Target: WYL domain-containing protein from Actinomycetes

Target sequence: MPAIPESTKISLAQRLREHAKLKWPQLTAVDVRYRGQFAYVTGELTDGDQMPLMRLRYGGSAHRWGTAIYVASSNSYESQVWFSGSTEEAFDFVCDIHIGTITPKP

Starting minibinder sequence: MRRLKRATERAIKELEGYSSKDARDLHRWLKVLLNTINDVMAAHPGDEAALEYFTNSFKGFFGLFAVQYRNDPVPVDILMRLINA

Folding the sequences together gives this model.
């Protein structure tokens, strides 16, 4: 199984962090942790709480990622299924459902 | 949101009758999304404004799937019904 290239890891983390700075002021940080073919995306809230958001599965190129949504009731990432949208589009959805009603602090 | 939940449940059941790769993938996605819908409803009981916000978020995500599965008329038809639920 091919590992995620280091340049792909850096690019993914940077893209998500920049996207979050522009669109998700409720988040003070975005952390991307890599294990094997997977990238685990976690958001840090303004109070320091960590919120699991999604798990991405490397699909062989920087633009091919499977997506699993974090489901809080099961404390798991569910249905690792191919998603042809951008990682930023998946990120927006998981942020909508987990933090979308949280008012950004000035 | 109850209408979206019920429409999602019907879509899951309908997809059980199809064996194409795209129909099976959508079935797996909708089962996860139903769990997420239930989580959102439990977290925001009686909060109609929040539930409407989340309903629109889910419908937006269904739109992305309609593009992804556009080559199979069965998933597309189901997704368009969900978007309009």

All structures and binding outcomes here were computed, and none was measured.

## Candidate 1: V32H

Once V32H was introduced, the predicted interaction with the target weakened sharply. V32, in binder helix 2, had rested against target E78 and S79, whereas the histidine variant could not be placed reliably. The larger, polar ring probably did not fit there. The starting design remained the parent sequence.

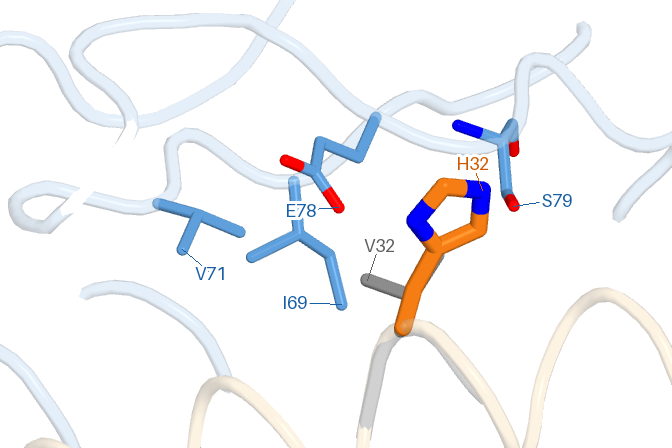
V32H overlaid on the parent's pose, with the old side chain gray, the new one orange and target I69, V71, E78 and S79 blue. These views use one predicted model apiece and draw its polar contacts as dashes; some don't hold up in repeat predictions, and the text doesn't count them.

## Candidate 2: V40Y

Modelled binding after V40Y deteriorated greatly, and the edit was dropped. V40 in binder helix 2 had only grazed target I97. With tyrosine, no dependable binding arrangement emerged, a result that so marginal a contact did not explain.

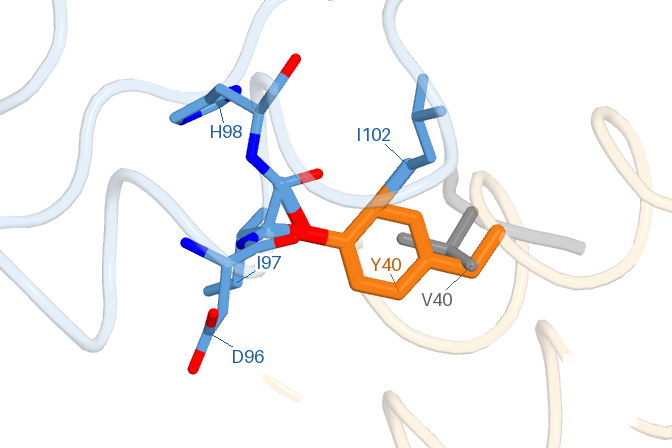
V40Y with target D96, I97, H98 and I102.

## Candidate 3: N35K

Introducing N35K into the binder raised its predicted affinity. The asparagine in helix 2 had hydrogen-bonded to target E78, and lysine instead lay against that glutamate and formed a salt bridge. A long, positively charged side chain likely suited the acidic partner better. This candidate became the parent sequence.

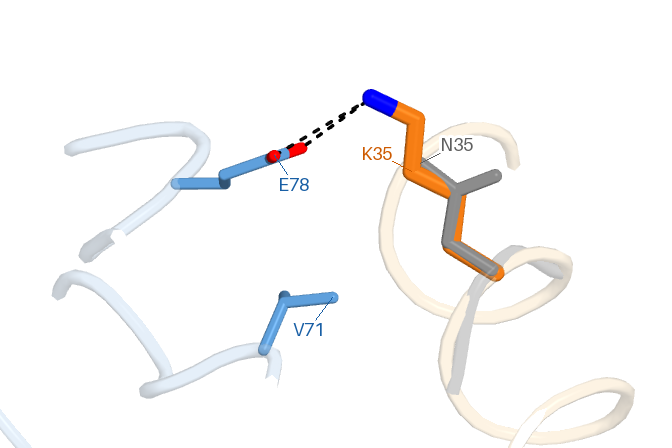
N35K with target V71 and E78.

## Candidate 4: W29A and Q68E

With W29A and Q68E, computed binding went down, and neither was kept. W29 in binder helix 2 had covered target T67, I69, V81 and F83 and hydrogen-bonded to the W82 backbone; alanine reached only V81. In helix 3, binder E68 retained glutamine's hydrogen bonds to target S84 but lost the one to the W82 backbone, plausibly because glutamate lacks a side-chain donor. Binder D25, R28 and K35 also lost packing, although F65 gained a contact with target V81. Either edit could have caused the decline.

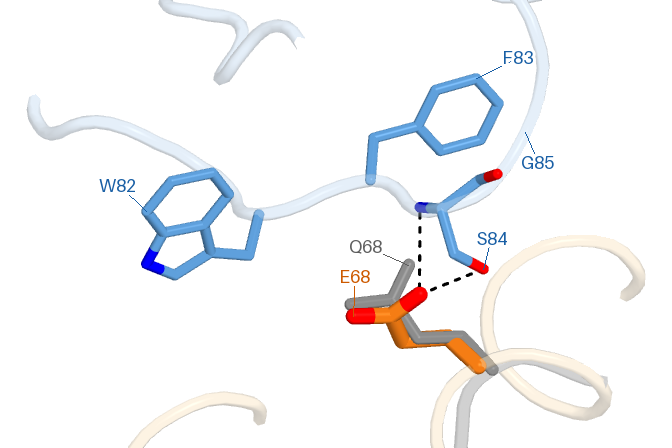
Q68E with target W82, F83, S84 and G85.

## Candidate 5: F65L

Once F65L was in place, the modelled interaction strengthened. Both side chains at this helix 3 position touched target F83, so the contacts alone gave no explanation. Leucine may have fitted more comfortably beside that ring while keeping the patch hydrophobic. F65L joined N35K in the parent sequence.

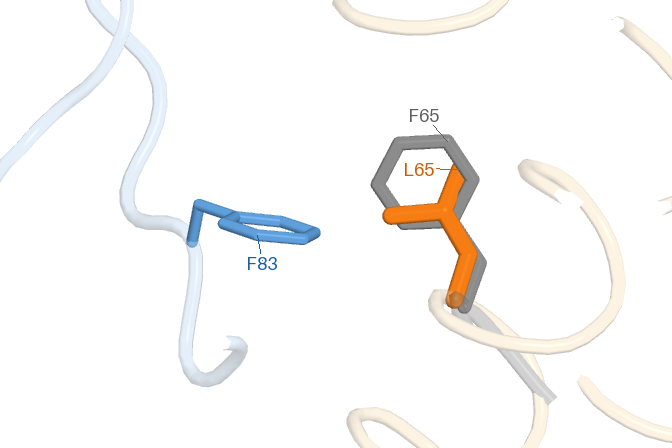
F65L with target F83.

## Candidate 6: F61Y

Predicted binding after F61Y deteriorated severely, and the parent sequence stood. Tyrosine in binder helix 3 met target F83 and F93, just as phenylalanine had. The only chemical addition was a hydroxyl, which may have been costly to bury among aromatic rings without a hydrogen-bond partner.

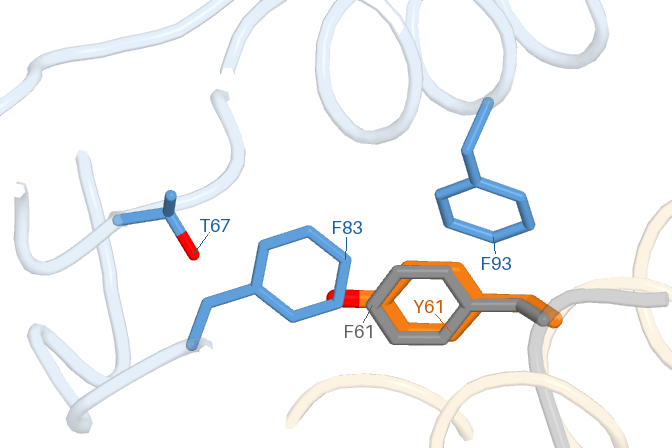
F61Y with target T67, F83 and F93.

## Candidate 7: V32K

Introducing V32K greatly lowered the binder's expected affinity, so valine stayed. In the parent sequence it nestled against target I69, E78 and S79, but lysine yielded no credible complex despite the nearby negative charge. Together with V32H, this suggested a site suited to a compact, nonpolar side chain.

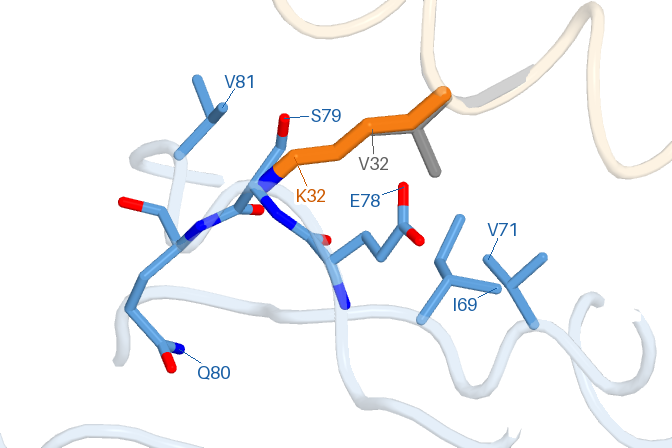
V32K overlaid on the parent's pose, with target I69, V71 and E78 through V81.

## Candidate 8: F58I and Q68D

With F58I and Q68D, both in helix 3, modelled binding fell steeply, and the pair was discarded. Binder I58 still touched target F93 and I97. Binder D68 kept hydrogen bonds to target S84 but gave up the W82 backbone bond and the packing against F83 and S84, while binder W29 also lost target F83. Aspartate was perhaps too short and isoleucine a poorer filler, but their effects were not separated.

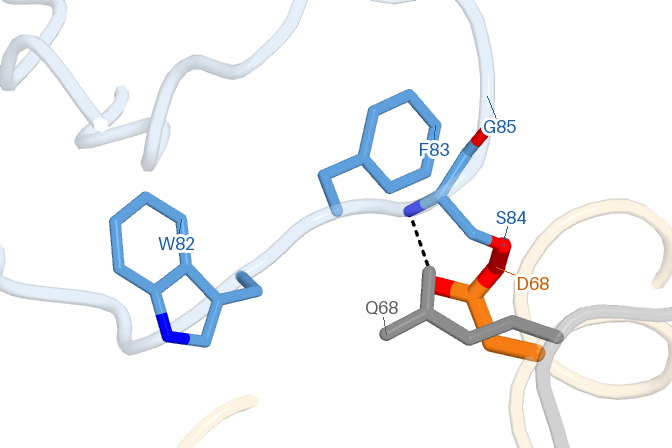
Q68D with target W82, F83, S84 and G85.

## Candidate 9: W29F

Once W29F was introduced, the computed interaction weakened, and tryptophan was retained. Phenylalanine still reached target I69 and V81 but not T67 or F83, and it had no ring NH to bond with the W82 backbone. Binder D25 also lost target V81, and binder D39 its bond to the target A72 backbone. An aromatic ring alone seemed insufficient to replace the broader indole.

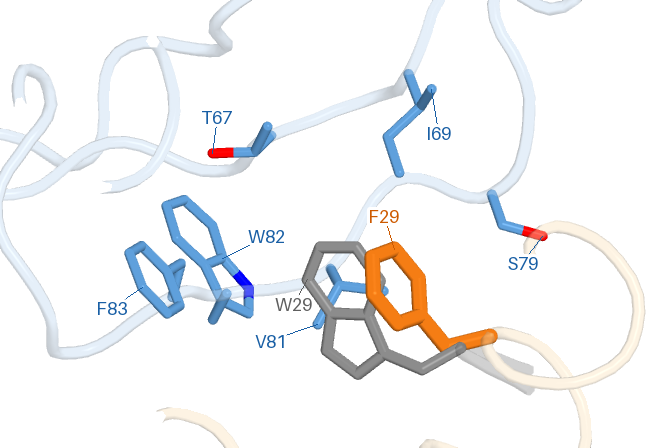
W29F with target T67, I69, S79, V81, W82 and F83.

## Candidate 10: D39L and Q68Y

Binding after D39L and Q68Y was predicted to deteriorate sharply, and neither was carried forward. D39 in binder helix 2 had hydrogen-bonded to the backbone of target A72 and S73 and to the S73 side chain; leucine, unable to make those bonds, merely brushed them. Binder Y68 lay along target W82, F83 and S84 and kept the W82 backbone bond, but lost the bonds to S84. Binder W29 and K35 lost some packing too. Missing hydrogen bonds at either edited site could have been responsible.

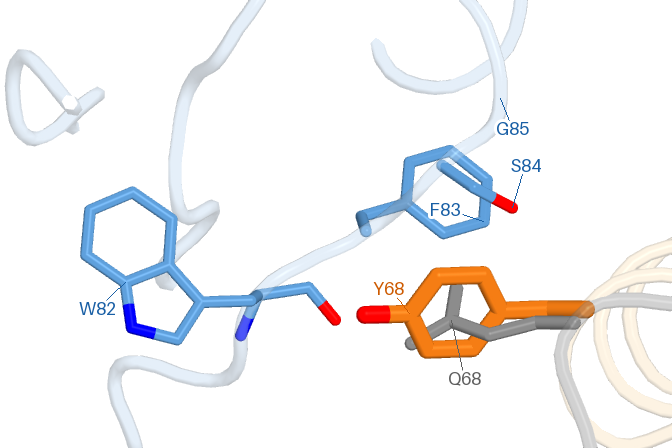
Q68Y with target W82, F83, S84 and G85.

## Candidate 11: L64W

Introducing L64W lowered predicted affinity by a wide margin, leaving the parent sequence unchanged. Tryptophan in binder helix 3 kept leucine's contacts with target F83 and E89 and added G85. However, binder L65 came away from target F83, and binder D39 lost its bond to target A72. The bulky ring probably gained its extra contact at the expense of the surrounding fit.

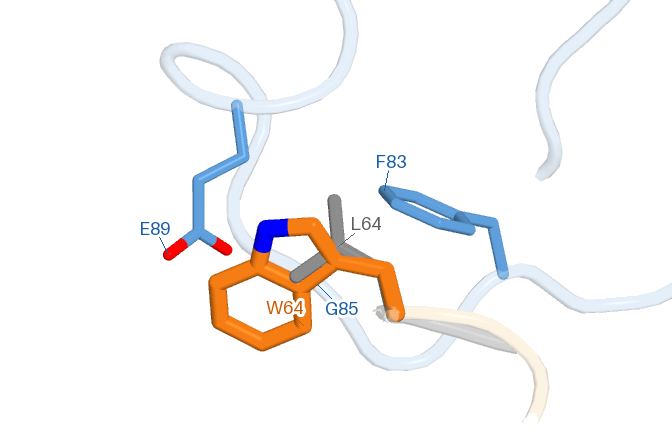
L64W with target F83, G85 and E89.

## Candidate 12: Y53R and L64G

With Y53R and L64G, expected binding went down, and both were set aside. Y53 in binder helix 3 had hydrogen-bonded to target D96 and leaned on D96, G100 and T101, whereas arginine scarcely reached T101. Glycine gave up leucine's contacts with target F83 and E89 and may also have loosened the helix. Both edits removed contacts, so neither could be singled out.

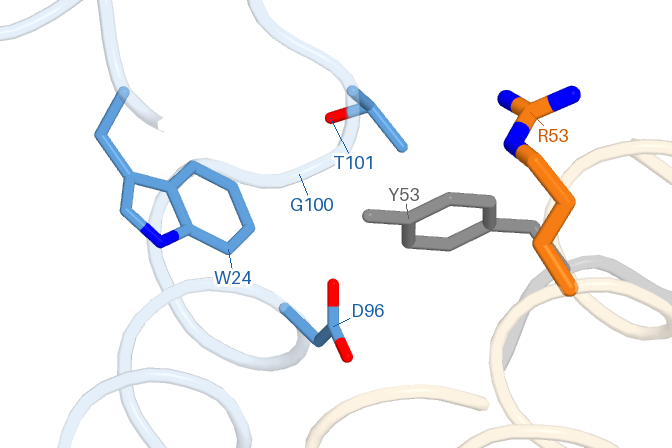
Y53R with target W24, D96, G100 and T101.

## Candidate 13: R28Y

Once R28Y was made, the predicted interaction weakened, and arginine stayed. R28 in binder helix 2 had only skimmed target S79 and V81. Tyrosine settled against both, and binder W29 gained a contact with target S79. The contacts did not account for the decline, since packing had increased.

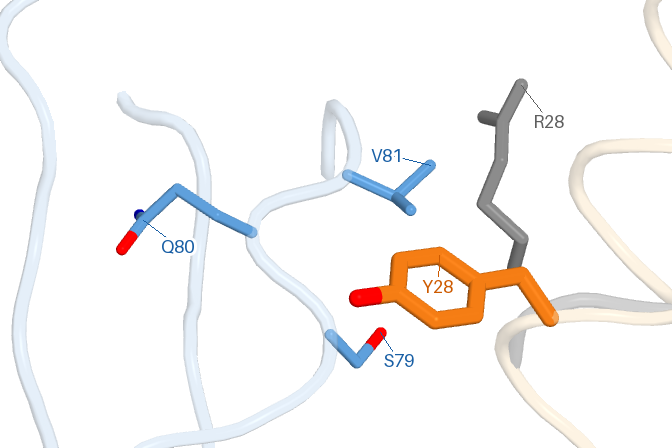
R28Y with target S79, Q80 and V81.

## Candidate 14: L65W and Q68Y

Computed binding after L65W and Q68Y deteriorated greatly, and the pair was rejected. Binder L65 and Q68 had both touched target F83, with glutamine also hydrogen-bonding to W82 and S84. The variant had no trustworthy placement on the target. Two larger rings may have crowded this loop, though neither edit was tested alone.

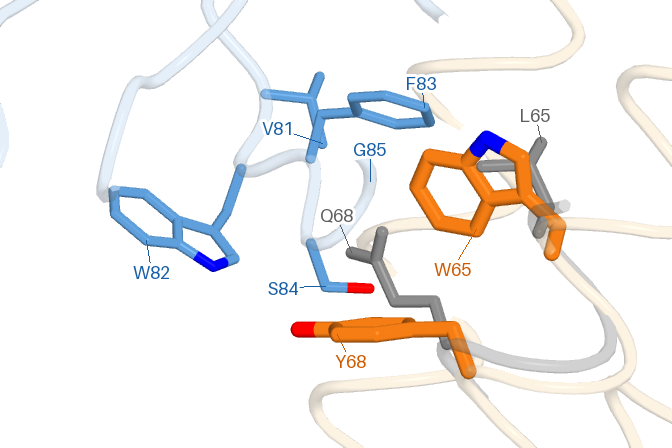
L65W and Q68Y overlaid on the parent's pose, with target V81 through G85.

## Candidate 15: L33V and S57N

Introducing L33V and S57N sharply lowered modelled affinity, and the parent sequence was kept. L33 in binder helix 2 had rested on target F93, and S57 in helix 3 had hydrogen-bonded to target D96. No reliable complex was obtained. Valine may have fallen short of the ring, or asparagine may have been too large for serine's place.

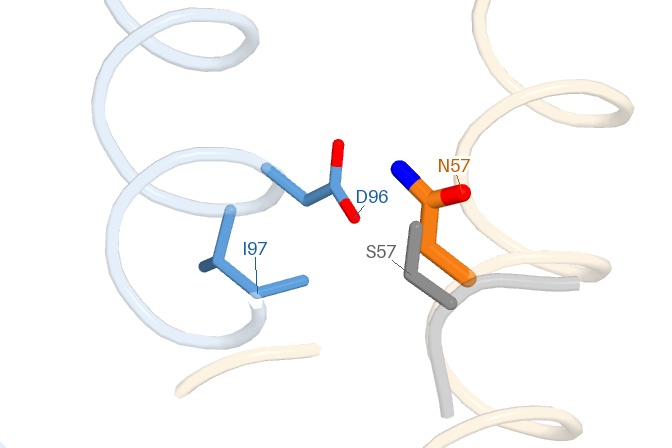
S57N with target D96 and I97.

## Candidate 16: D25E and V40Y

With D25E and V40Y, both in helix 2, predicted binding went down, and neither was adopted. Binder E25 touched target V81 as aspartate had, and Y40, like valine, hardly met target I97. Binder D39 lost its bond to the target A72 backbone, which may have contributed. The drop was smaller than for V40Y alone, but the parent sequence differed, so D25E could not be credited with softening it.

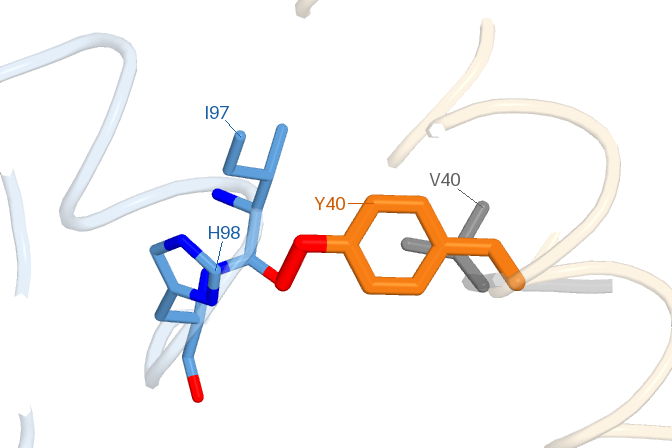
V40Y with target I97 and H98.

## Candidate 17: T36L and F54V

Once T36L and F54V were introduced, the modelled interaction strengthened. In binder helix 2, T36 had touched target I97, whereas leucine reached the hydrophobic strand residues I69 and V71. In helix 3, binder F54 had pressed on target I97 and T101, while valine only brushed these and D96. Binder A50 and loop residue H44 now met target T101, with H44 forming a hydrogen bond. Leucine may have improved nonpolar packing while valine let its neighbours approach, but neither effect was isolated. Both edits were kept.

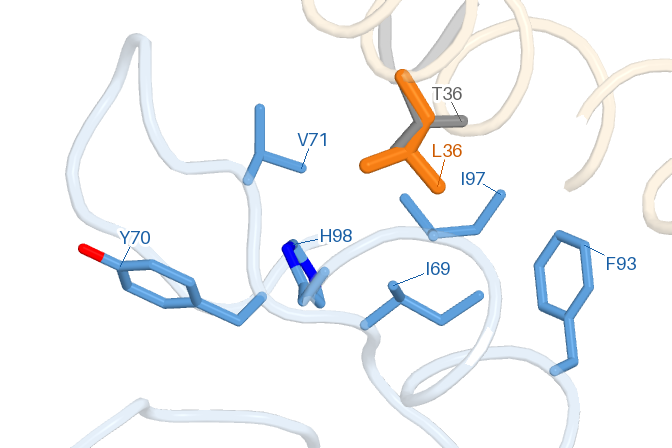
T36L with target I69, Y70, V71, F93, I97 and H98.

## Final design and target preferences

Candidate 17, carrying N35K, T36L, F54V and F65L, was the best overall and ranked far above the start in predicted binding.

Final sequence: MRRLKRATERAIKELEGYSSKDARDLHRWLKVLLKLINDVMAAHPGDEAALEYVTNSFKGFFGLLAVQYRNDPVPVDILMRLINA

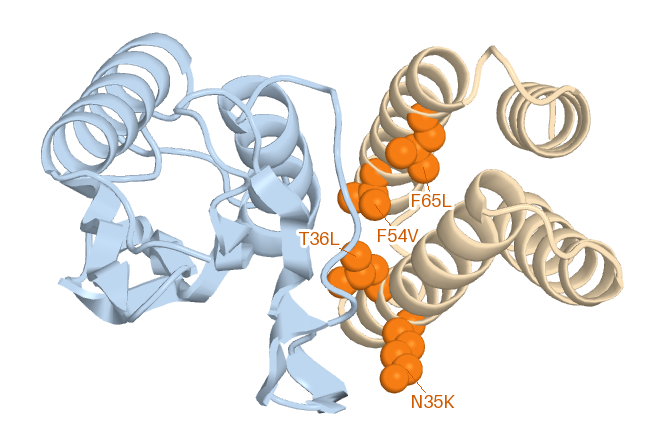
The final complex, with the target pale blue, the binder pale orange and side chains that differ from the start as orange spheres.

The predictions favored a hydrophobic face on binder helices 2 and 3, covering target I69, V71, V81, F83, F93 and I97. It worked best with tryptophan at binder position 29, compact valine at 32, phenylalanine at 61 and leucines at 64 and 65. Binder L33, F58, L36 and V54 were supported only by paired edits.

Around that face, the models preferred a positive charge at binder position 35, opposite target E78. The best design also kept hydrogen bonds from binder D39 to target S73, binder Y53 and S57 to target D96, and binder Q68 to target W82 and S84, although these positions too were edited only in pairs.

The predictions argued against large polar side chains at binder position 32, smaller ones at 29, tryptophan at 64, and tyrosine at 28, 40 or 61. Side chains of fitting size and chemistry appeared to matter more than added contact.